The target is a gamma-glutamylcyclotransferase AIG2-like domain-containing protein from Mucilaginibacter, possibly just one domain of it.

Target sequence: MEYIFVYGTLLKTFNAGVMRSVQEYLHFEGKGSILGQLYDLGQYPGLVEVASATDTITGEVYRTNNAQAVFAVLDEYEGDEYNRVVKTVKLGNQKEINCWVYVFIQELHPSHIKIINGDYLAYIRDKVNESNY

Starting nanobody: QVQLQESGGGLVQAGGSLRLSCAASGSTSGIVLVGWYRQAPGKLRELVAAIYRGGSIKYADSVKGRFTISRDNAKNTVYLQMNSLKAEDTAVYYCNAREKNYYGLTDYWGQGTQVTVSS

The two are predicted to dock like this:
Amino acid sequence: MEYIFVYGTLLKTFNAGVMRSVQEYLHFEGKGSILGQLYDLGQYPGLVEVASATDTITGEVYRTNNAQAVFAVLDEYEGDEYNRVVKTVKLGNQKEINCWVYVFIQELHPSHIKIINGDYLAYIRDKVNESNY
Amino acid sequence: QVQLQESGGGLVQAGGSLRLSCAASGSTSGIVLVGWYRQAPGKLRELVAAIYRGGSIKYADSVKGRFTISRDNAKNTVYLQMNSLKAEDTAVYYCNAREKNYYGLTDYWGQGTQVTVSS
Repeated sequence: MEYIFVYGTLLKTFNAGVMRSVQEYLHFEGKGSILGQLYDLGQYPGLVEVASATDTITGEVYRTNNAQAVFAVLDEYEGDEYNRVVKTVKLGNQKEINCWVYVFIQELHPSHIKIINGDYLAYIRDKVNESNY
Repeated sequence: QVQLQESGGGLVQAGGSLRLSCAASGSTSGIVLVGWYRQAPGKLRELVAAIYRGGSIKYADSVKGRFTISRDNAKNTVYLQMNSLKAEDTAVYYCNAREKNYYGLTDYWGQGTQVTVSS
């Protein structure tokens, strides 16, 4: 039994085809949060590990009984800019759970924008509205 | 929106070499993978080689050791160096670029360049 924390393009509201392709192996556990910094990398976000993180990133936790099948799909989707690592995630009931998380492992560039509140949904909603005005 | 322009195809004798180029223009900030596919008459299009944004490289077994994919980020160009060419390498070669964003994956394709290997 493995757990997965997603915080970006794999969030439920985006209805990503790769998540649909493995949905029979996934069970939504709830919303959660993780320590780290979140950046807009242009068209998708990245979670960056920092030694003394105080910022939180909000996301979703899924449970799987077939991690091999799920990771085969998600590792290819995320590509080589990310590494899949285990990190502690805090659930809404204050329980802590170890989840697999895709962390961004490339060097940050000045054009990358920090997402201050760690909430990719809110960030992209604001970004889209700003472009339309 | 991404536009791909292939070049470098042509006629070459078996054992020879060619270098294909794929120049990308437009909004390329979301491109996470650029690759080469090929299609011979009557056959399905197949992956030849790909380079991921982070630098990882993938080759089809049939071309390992003979073909080399590389890129020049300053020119937004990906190259396929094809050495020790064989008749079975004859095909139309297509450049593919894959874009990732919060709506999913989008593939862009070039128009193709003919490679013909004669004996």

The target's site includes an acidic stretch from Glu76 to Glu81, a loop from Leu41 to Tyr44, and a hydrophobic patch around Phe14 and Ile124. All structures and outcomes here are computed, and none has been checked by experiment. Numbering runs sequentially along each chain, with no antibody scheme. Every swap is made in the binder, on the parent, the best design so far.

What would you expect Gly30→Pro + Gly54→Asp to do to binding?

Result: Probably weaken it greatly. Gly30 only grazes the target, while Gly54 in CDR2 makes a backbone hydrogen bond to target Asp80. The mutant has no reliable pose. An aspartate beside that acid may be repelled, but the proline could also contribute.

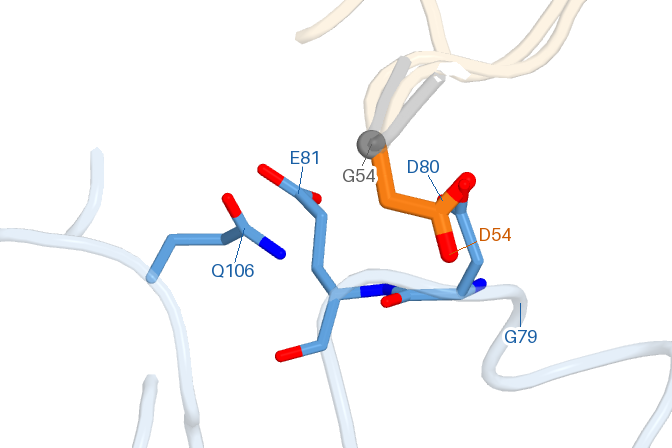
Gly54→Asp overlaid on the parent's pose near target Asp80 and Glu81, with the old residue gray, the new orange and the target's blue. Here and below, any dashes link polar atoms that lie close in one sampled model; only those that persist from model to model count as bonds in the text.

Does Ser56→Met + Tyr102→Leu weaken the interaction?

Result: No, it is predicted to be essentially unaffected. Met56 keeps the backbone hydrogen bond to target Asp80 but loses serine's side-chain bond. In CDR3, Leu102 meets target Phe14 and Ile124 as tyrosine does, suggesting that a ring is optional there.

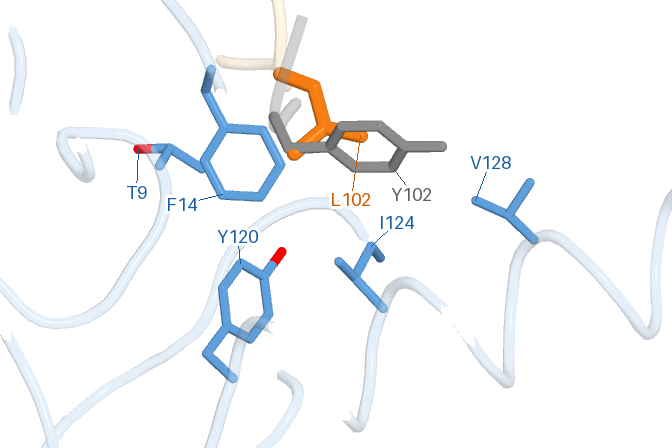
Tyr102→Leu beside target Phe14 and Ile124.

Say we engineer in Arg53→Tyr + Ser56→Lys. Gain, loss, or no real change?

Result: A large predicted loss. The parent's Arg53 forms a salt bridge with target Glu81, and Ser56 hydrogen-bonds to target Asp80. The mutant cannot be placed with confidence, perhaps because two neighboring anchors change at once.

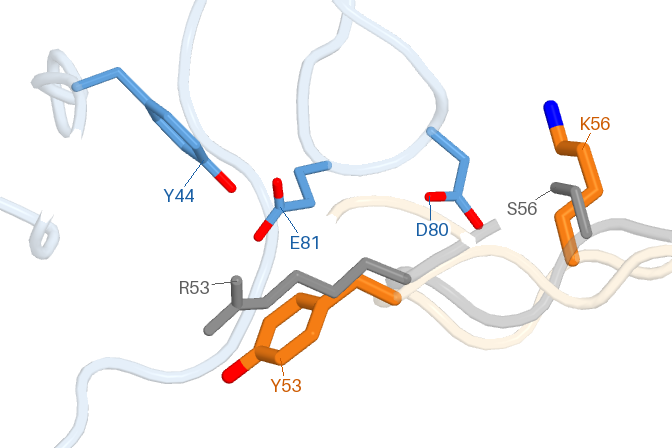
Arg53→Tyr + Ser56→Lys near target Tyr44, Asp80 and Glu81.

How would you expect Val32→Ile + Asn101→Thr to affect binding?

Result: Probably very little. Ile32 in CDR1 still rests on target Tyr44, and Thr101 in CDR3 on target Gln43, as might be expected of similarly sized replacements.

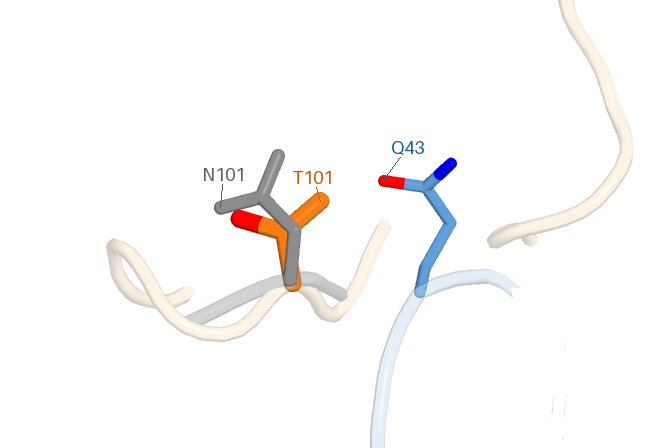
Asn101→Thr beside target Gln43.

Does Tyr52→Arg loosen the binder's hold?

Result: No, the predicted interaction tightens, and this mutant becomes the parent. Tyrosine hydrogen-bonds to target Glu76, whereas arginine forms a salt bridge with it and bonds to its backbone, still lying against target Asp80. A positive charge seems to suit this acidic stretch. Binder Glu99 and Asn101 also gain hydrogen bonds to target Gln43.

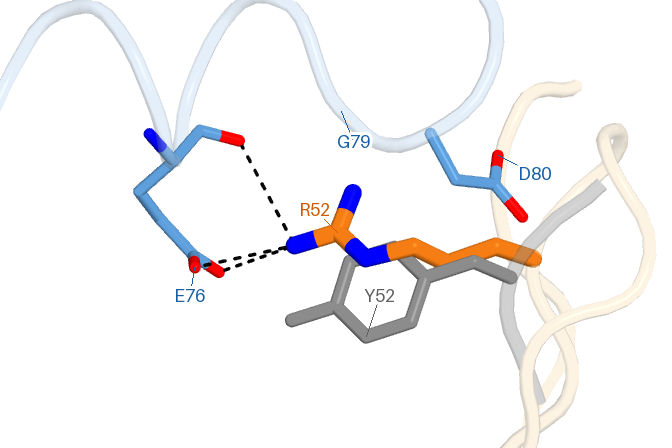
Tyr52→Arg among target Glu76, Gly79 and Asp80.

Suppose we introduce Ser29→Thr + Tyr102→Arg. Gain, loss, or neither?

Result: A predicted loss. Ser29 touches target Gly42 and hydrogen-bonds to Gln43, but Thr29 hardly reaches that loop, and the bonds from binder Glu99 and Asn101 vanish. Arg102 keeps tyrosine's partners, target Phe14 and Ile124, though a charge probably fits poorly among them.

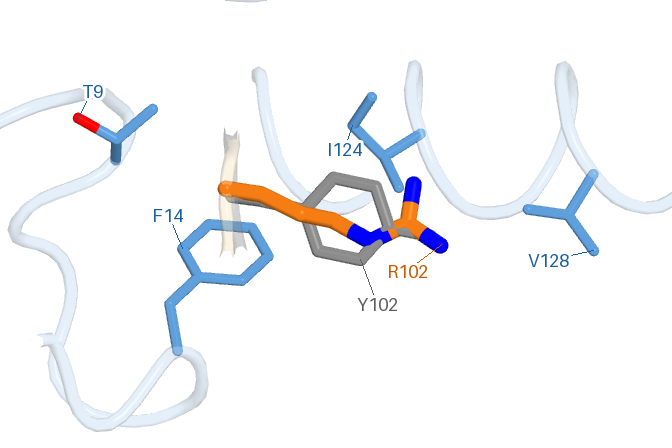
Tyr102→Arg beside target Phe14 and Ile124.

What do you expect Arg53→Leu to do to binding strength?

Result: Probably weaken it. In this parent, Arg53 pairs with target Glu81 and hydrogen-bonds to target Tyr44 and the Leu41 backbone. Leucine merely touches Glu81. Arginine's long, charged side chain apparently ties two parts of the site together.

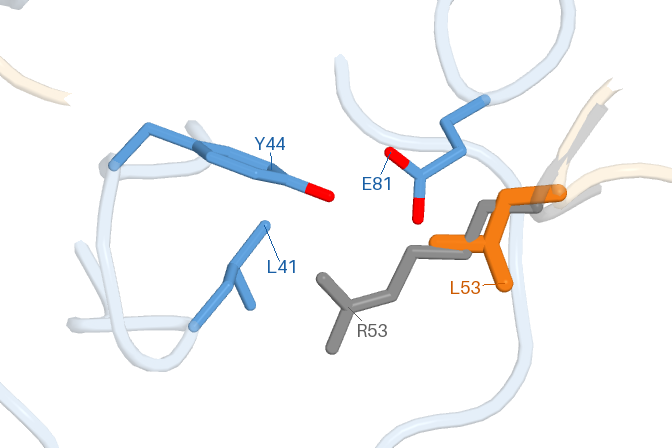
Arg53→Leu among target Leu41, Tyr44 and Glu81.

Does Gly54→Lys weaken the interaction?

Result: Yes, the predicted weakening is severe. Glycine's backbone bonds to target Asp80, but with lysine no dependable pose emerges. Even a charge complementary to the nearby acids fares badly, so the loop may need glycine's small size or backbone flexibility.

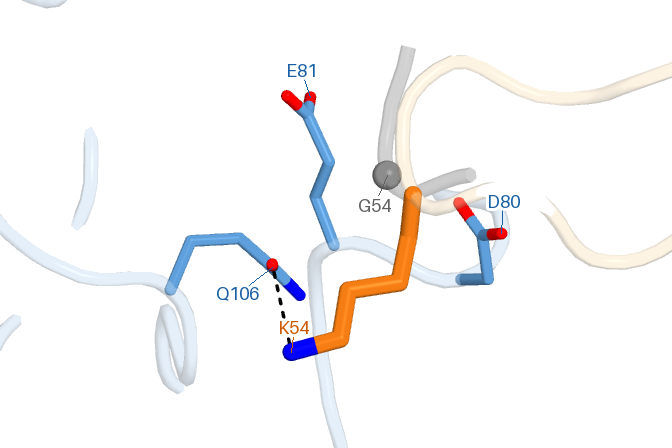
Gly54→Lys near target Asp80, Glu81 and Gln106.

Say we make Ser27→Arg + Asn101→Thr. Gain, loss, or no real change?

Result: A predicted gain, and both swaps pass into the new parent. Ser27 in CDR1 and Asn101 each hydrogen-bond to target Gln43, while their replacements simply lean against it. Binder Glu99 loses its bond there too. These contacts do not explain the improvement, and neither swap can be credited alone.

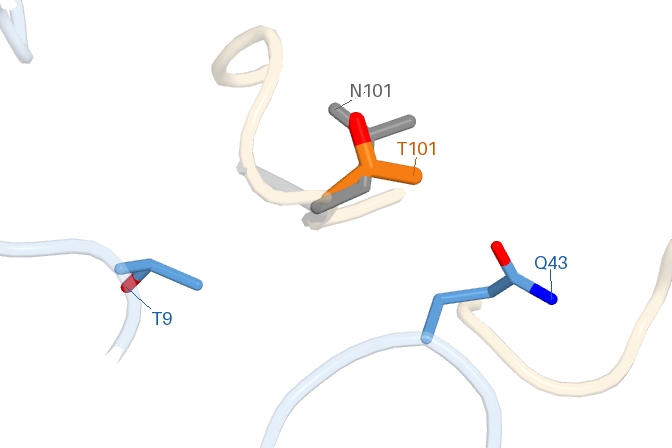
Asn101→Thr with target Thr9 and Gln43.

What would you expect of Gly54→Pro + Tyr102→Lys?

Result: Probably much weaker binding, with no trustworthy pose. Proline lacks the backbone NH with which glycine can bond to target Asp80, and lysine brings a charge to where tyrosine meets target Phe14 and Ile124. Either could hurt.

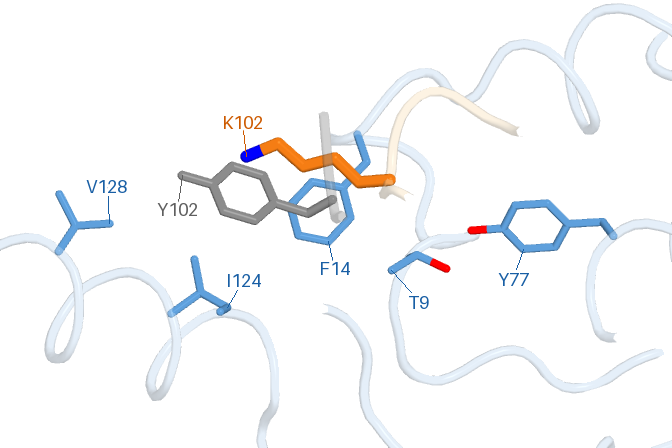
Tyr102→Lys near target Phe14, Tyr77 and Ile124.

Does Gly54→Tyr + Ser56→Asn weaken binding?

Result: Yes, greatly, according to the prediction. Tyr54 finds target Glu81 and Gln106, and Asn56 still touches target Asp80, but binder positions 54 to 56 all lose their hydrogen bonds to Asp80. Binder Arg53 also loses packing, so the bulkier loop probably sits differently.

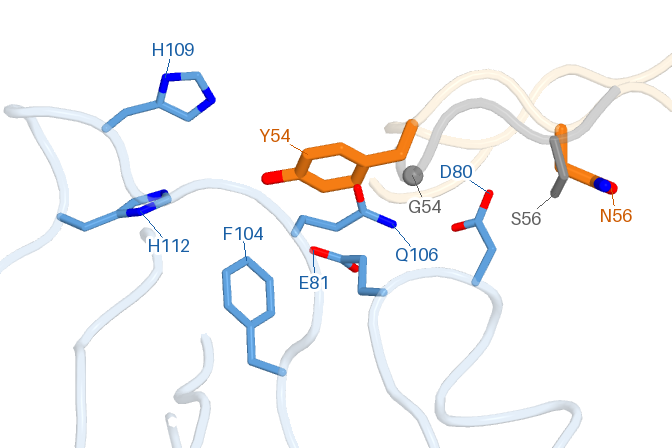
Gly54→Tyr + Ser56→Asn near target Asp80, Glu81 and Gln106.

Say we engineer in Arg27→Ser + Tyr102→Met. Gain, loss, or neither?

Result: A predicted loss. Serine scarcely reaches target Gln43, which arginine lies against, and binder Ser29 and Arg53 lose contacts with the same loop. Met102 retains target Phe14 and Ile124 but adds no new partner.

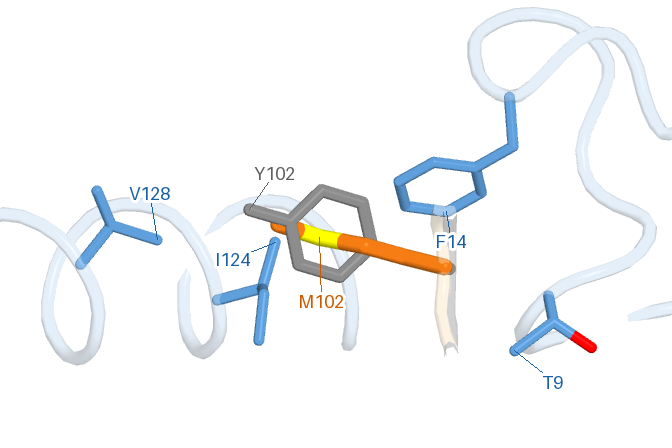
Tyr102→Met beside target Phe14 and Ile124.

What would you expect Arg27→Ser + Tyr102→Ile to do?

Result: Probably nothing much to binding, so the parent stays. Ser27 again only brushes target Gln43, while Ile102 reaches target Tyr120 as well as Phe14 and Ile124. Only position 102 differs from the previous mutant, so isoleucine appears to fit better than methionine, perhaps offsetting the loss of Arg27.

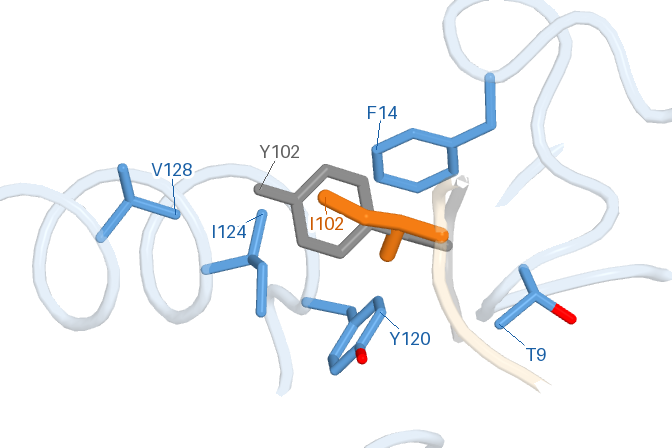
Tyr102→Ile among target Phe14, Tyr120 and Ile124.

Does Ser29→Asp + Arg52→Tyr weaken the interaction?

Result: Yes, it is predicted to. Asp29 preserves serine's contacts with target Gly42 and Gln43, but Tyr52 gives up the salt bridge to target Glu76. That is the likelier cause, since arginine outperforms tyrosine when swapped alone.

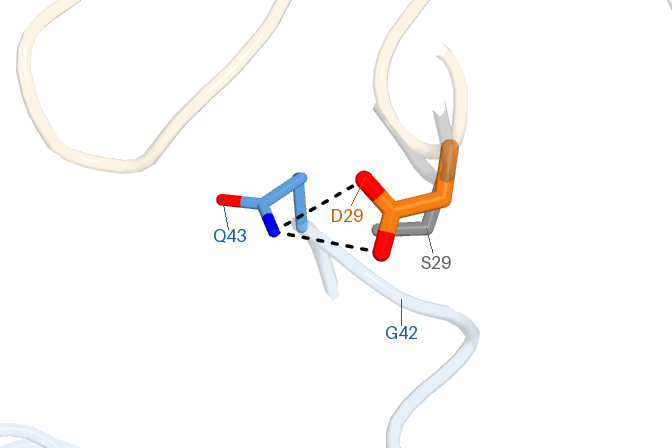
Ser29→Asp beside target Gly42 and Gln43.

Suppose we combine Ser29→Thr + Tyr102→Ile. Gain, loss, or no real change?

Result: A predicted gain, making this the parent. Thr29 keeps serine's contact with target Gly42 and hydrogen bond to Gln43. Ile102 adds target Tyr120, this time with binder Arg27 in place. Fuller hydrophobic packing is a plausible reason, though threonine may contribute.

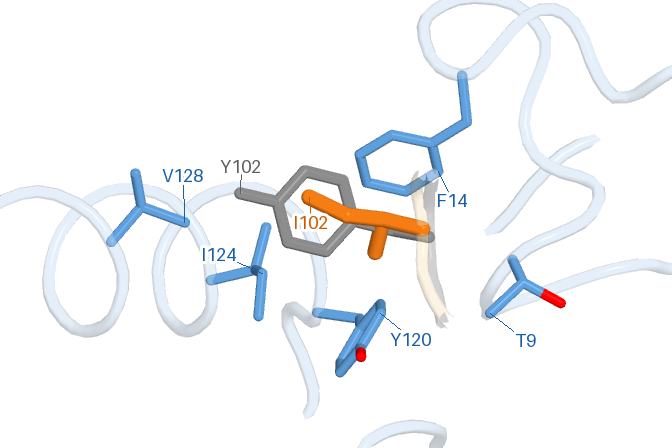
Tyr102→Ile against target Phe14, Tyr120 and Ile124.

How would you expect Arg52→Lys + Tyr103→Phe to affect binding?

Result: Probably weaken it greatly. Lys52 still touches target Asp80 but misses the salt bridge to Glu76, suggesting that arginine's reach and shape matter beyond its charge. Tyr103 in CDR3 just skims target Val128, and Phe103 has no lasting contact. Packing on the target's Leu41–Tyr44 loop also thins, and the swaps' effects cannot be separated.

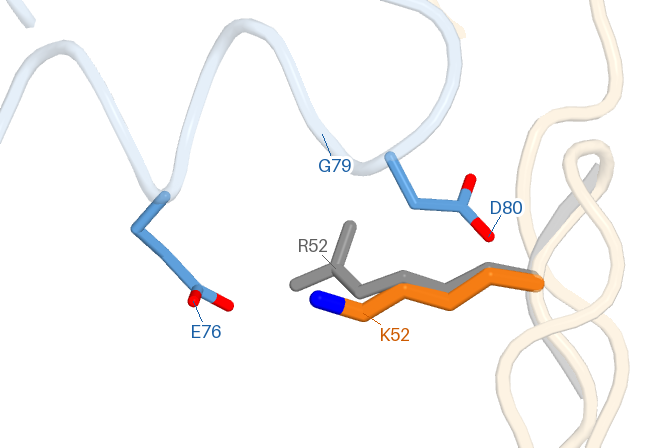
Arg52→Lys near target Glu76, Gly79 and Asp80.

The best design overall carries Ser27→Arg + Ser29→Thr + Tyr52→Arg + Asn101→Thr + Tyr102→Ile. Its interface is confidently modelled, and its predicted binding is far better than the starting design's.

Final sequence: QVQLQESGGGLVQAGGSLRLSCAASGRTTGIVLVGWYRQAPGKLRELVAAIRRGGSIKYADSVKGRFTISRDNAKNTVYLQMNSLKAEDTAVYYCNAREKTIYGLTDYWGQGTQVTVSS

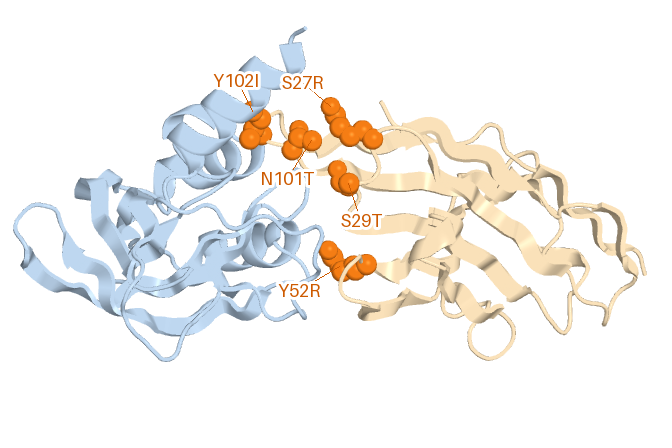
The final complex, with the target pale blue, the binder pale orange and the changed side chains as orange spheres.

What does this target want from a binder? At its acidic stretch, the predictions favor arginines at binder positions 52 and 53, pairing with target Glu76 and Glu81, followed by Gly54, Gly55 and Ser56 hydrogen-bonding to target Asp80. At the hydrophobic patch they favor a branched, nonpolar isoleucine at 102. Binder Arg27, Val32 and the small polar Thr29 and Thr101 line the target's Gly42–Tyr44 segment. Binder Lys100 pairs with target Glu78 and, like Leu105, rests on target Tyr77, though neither is tested by a swap.

The predictions argue most strongly against replacing Gly54, since every mutant that does so fares far worse. They also disfavor giving up either CDR2 arginine and, less certainly because other swaps come along, placing a positive charge at 102.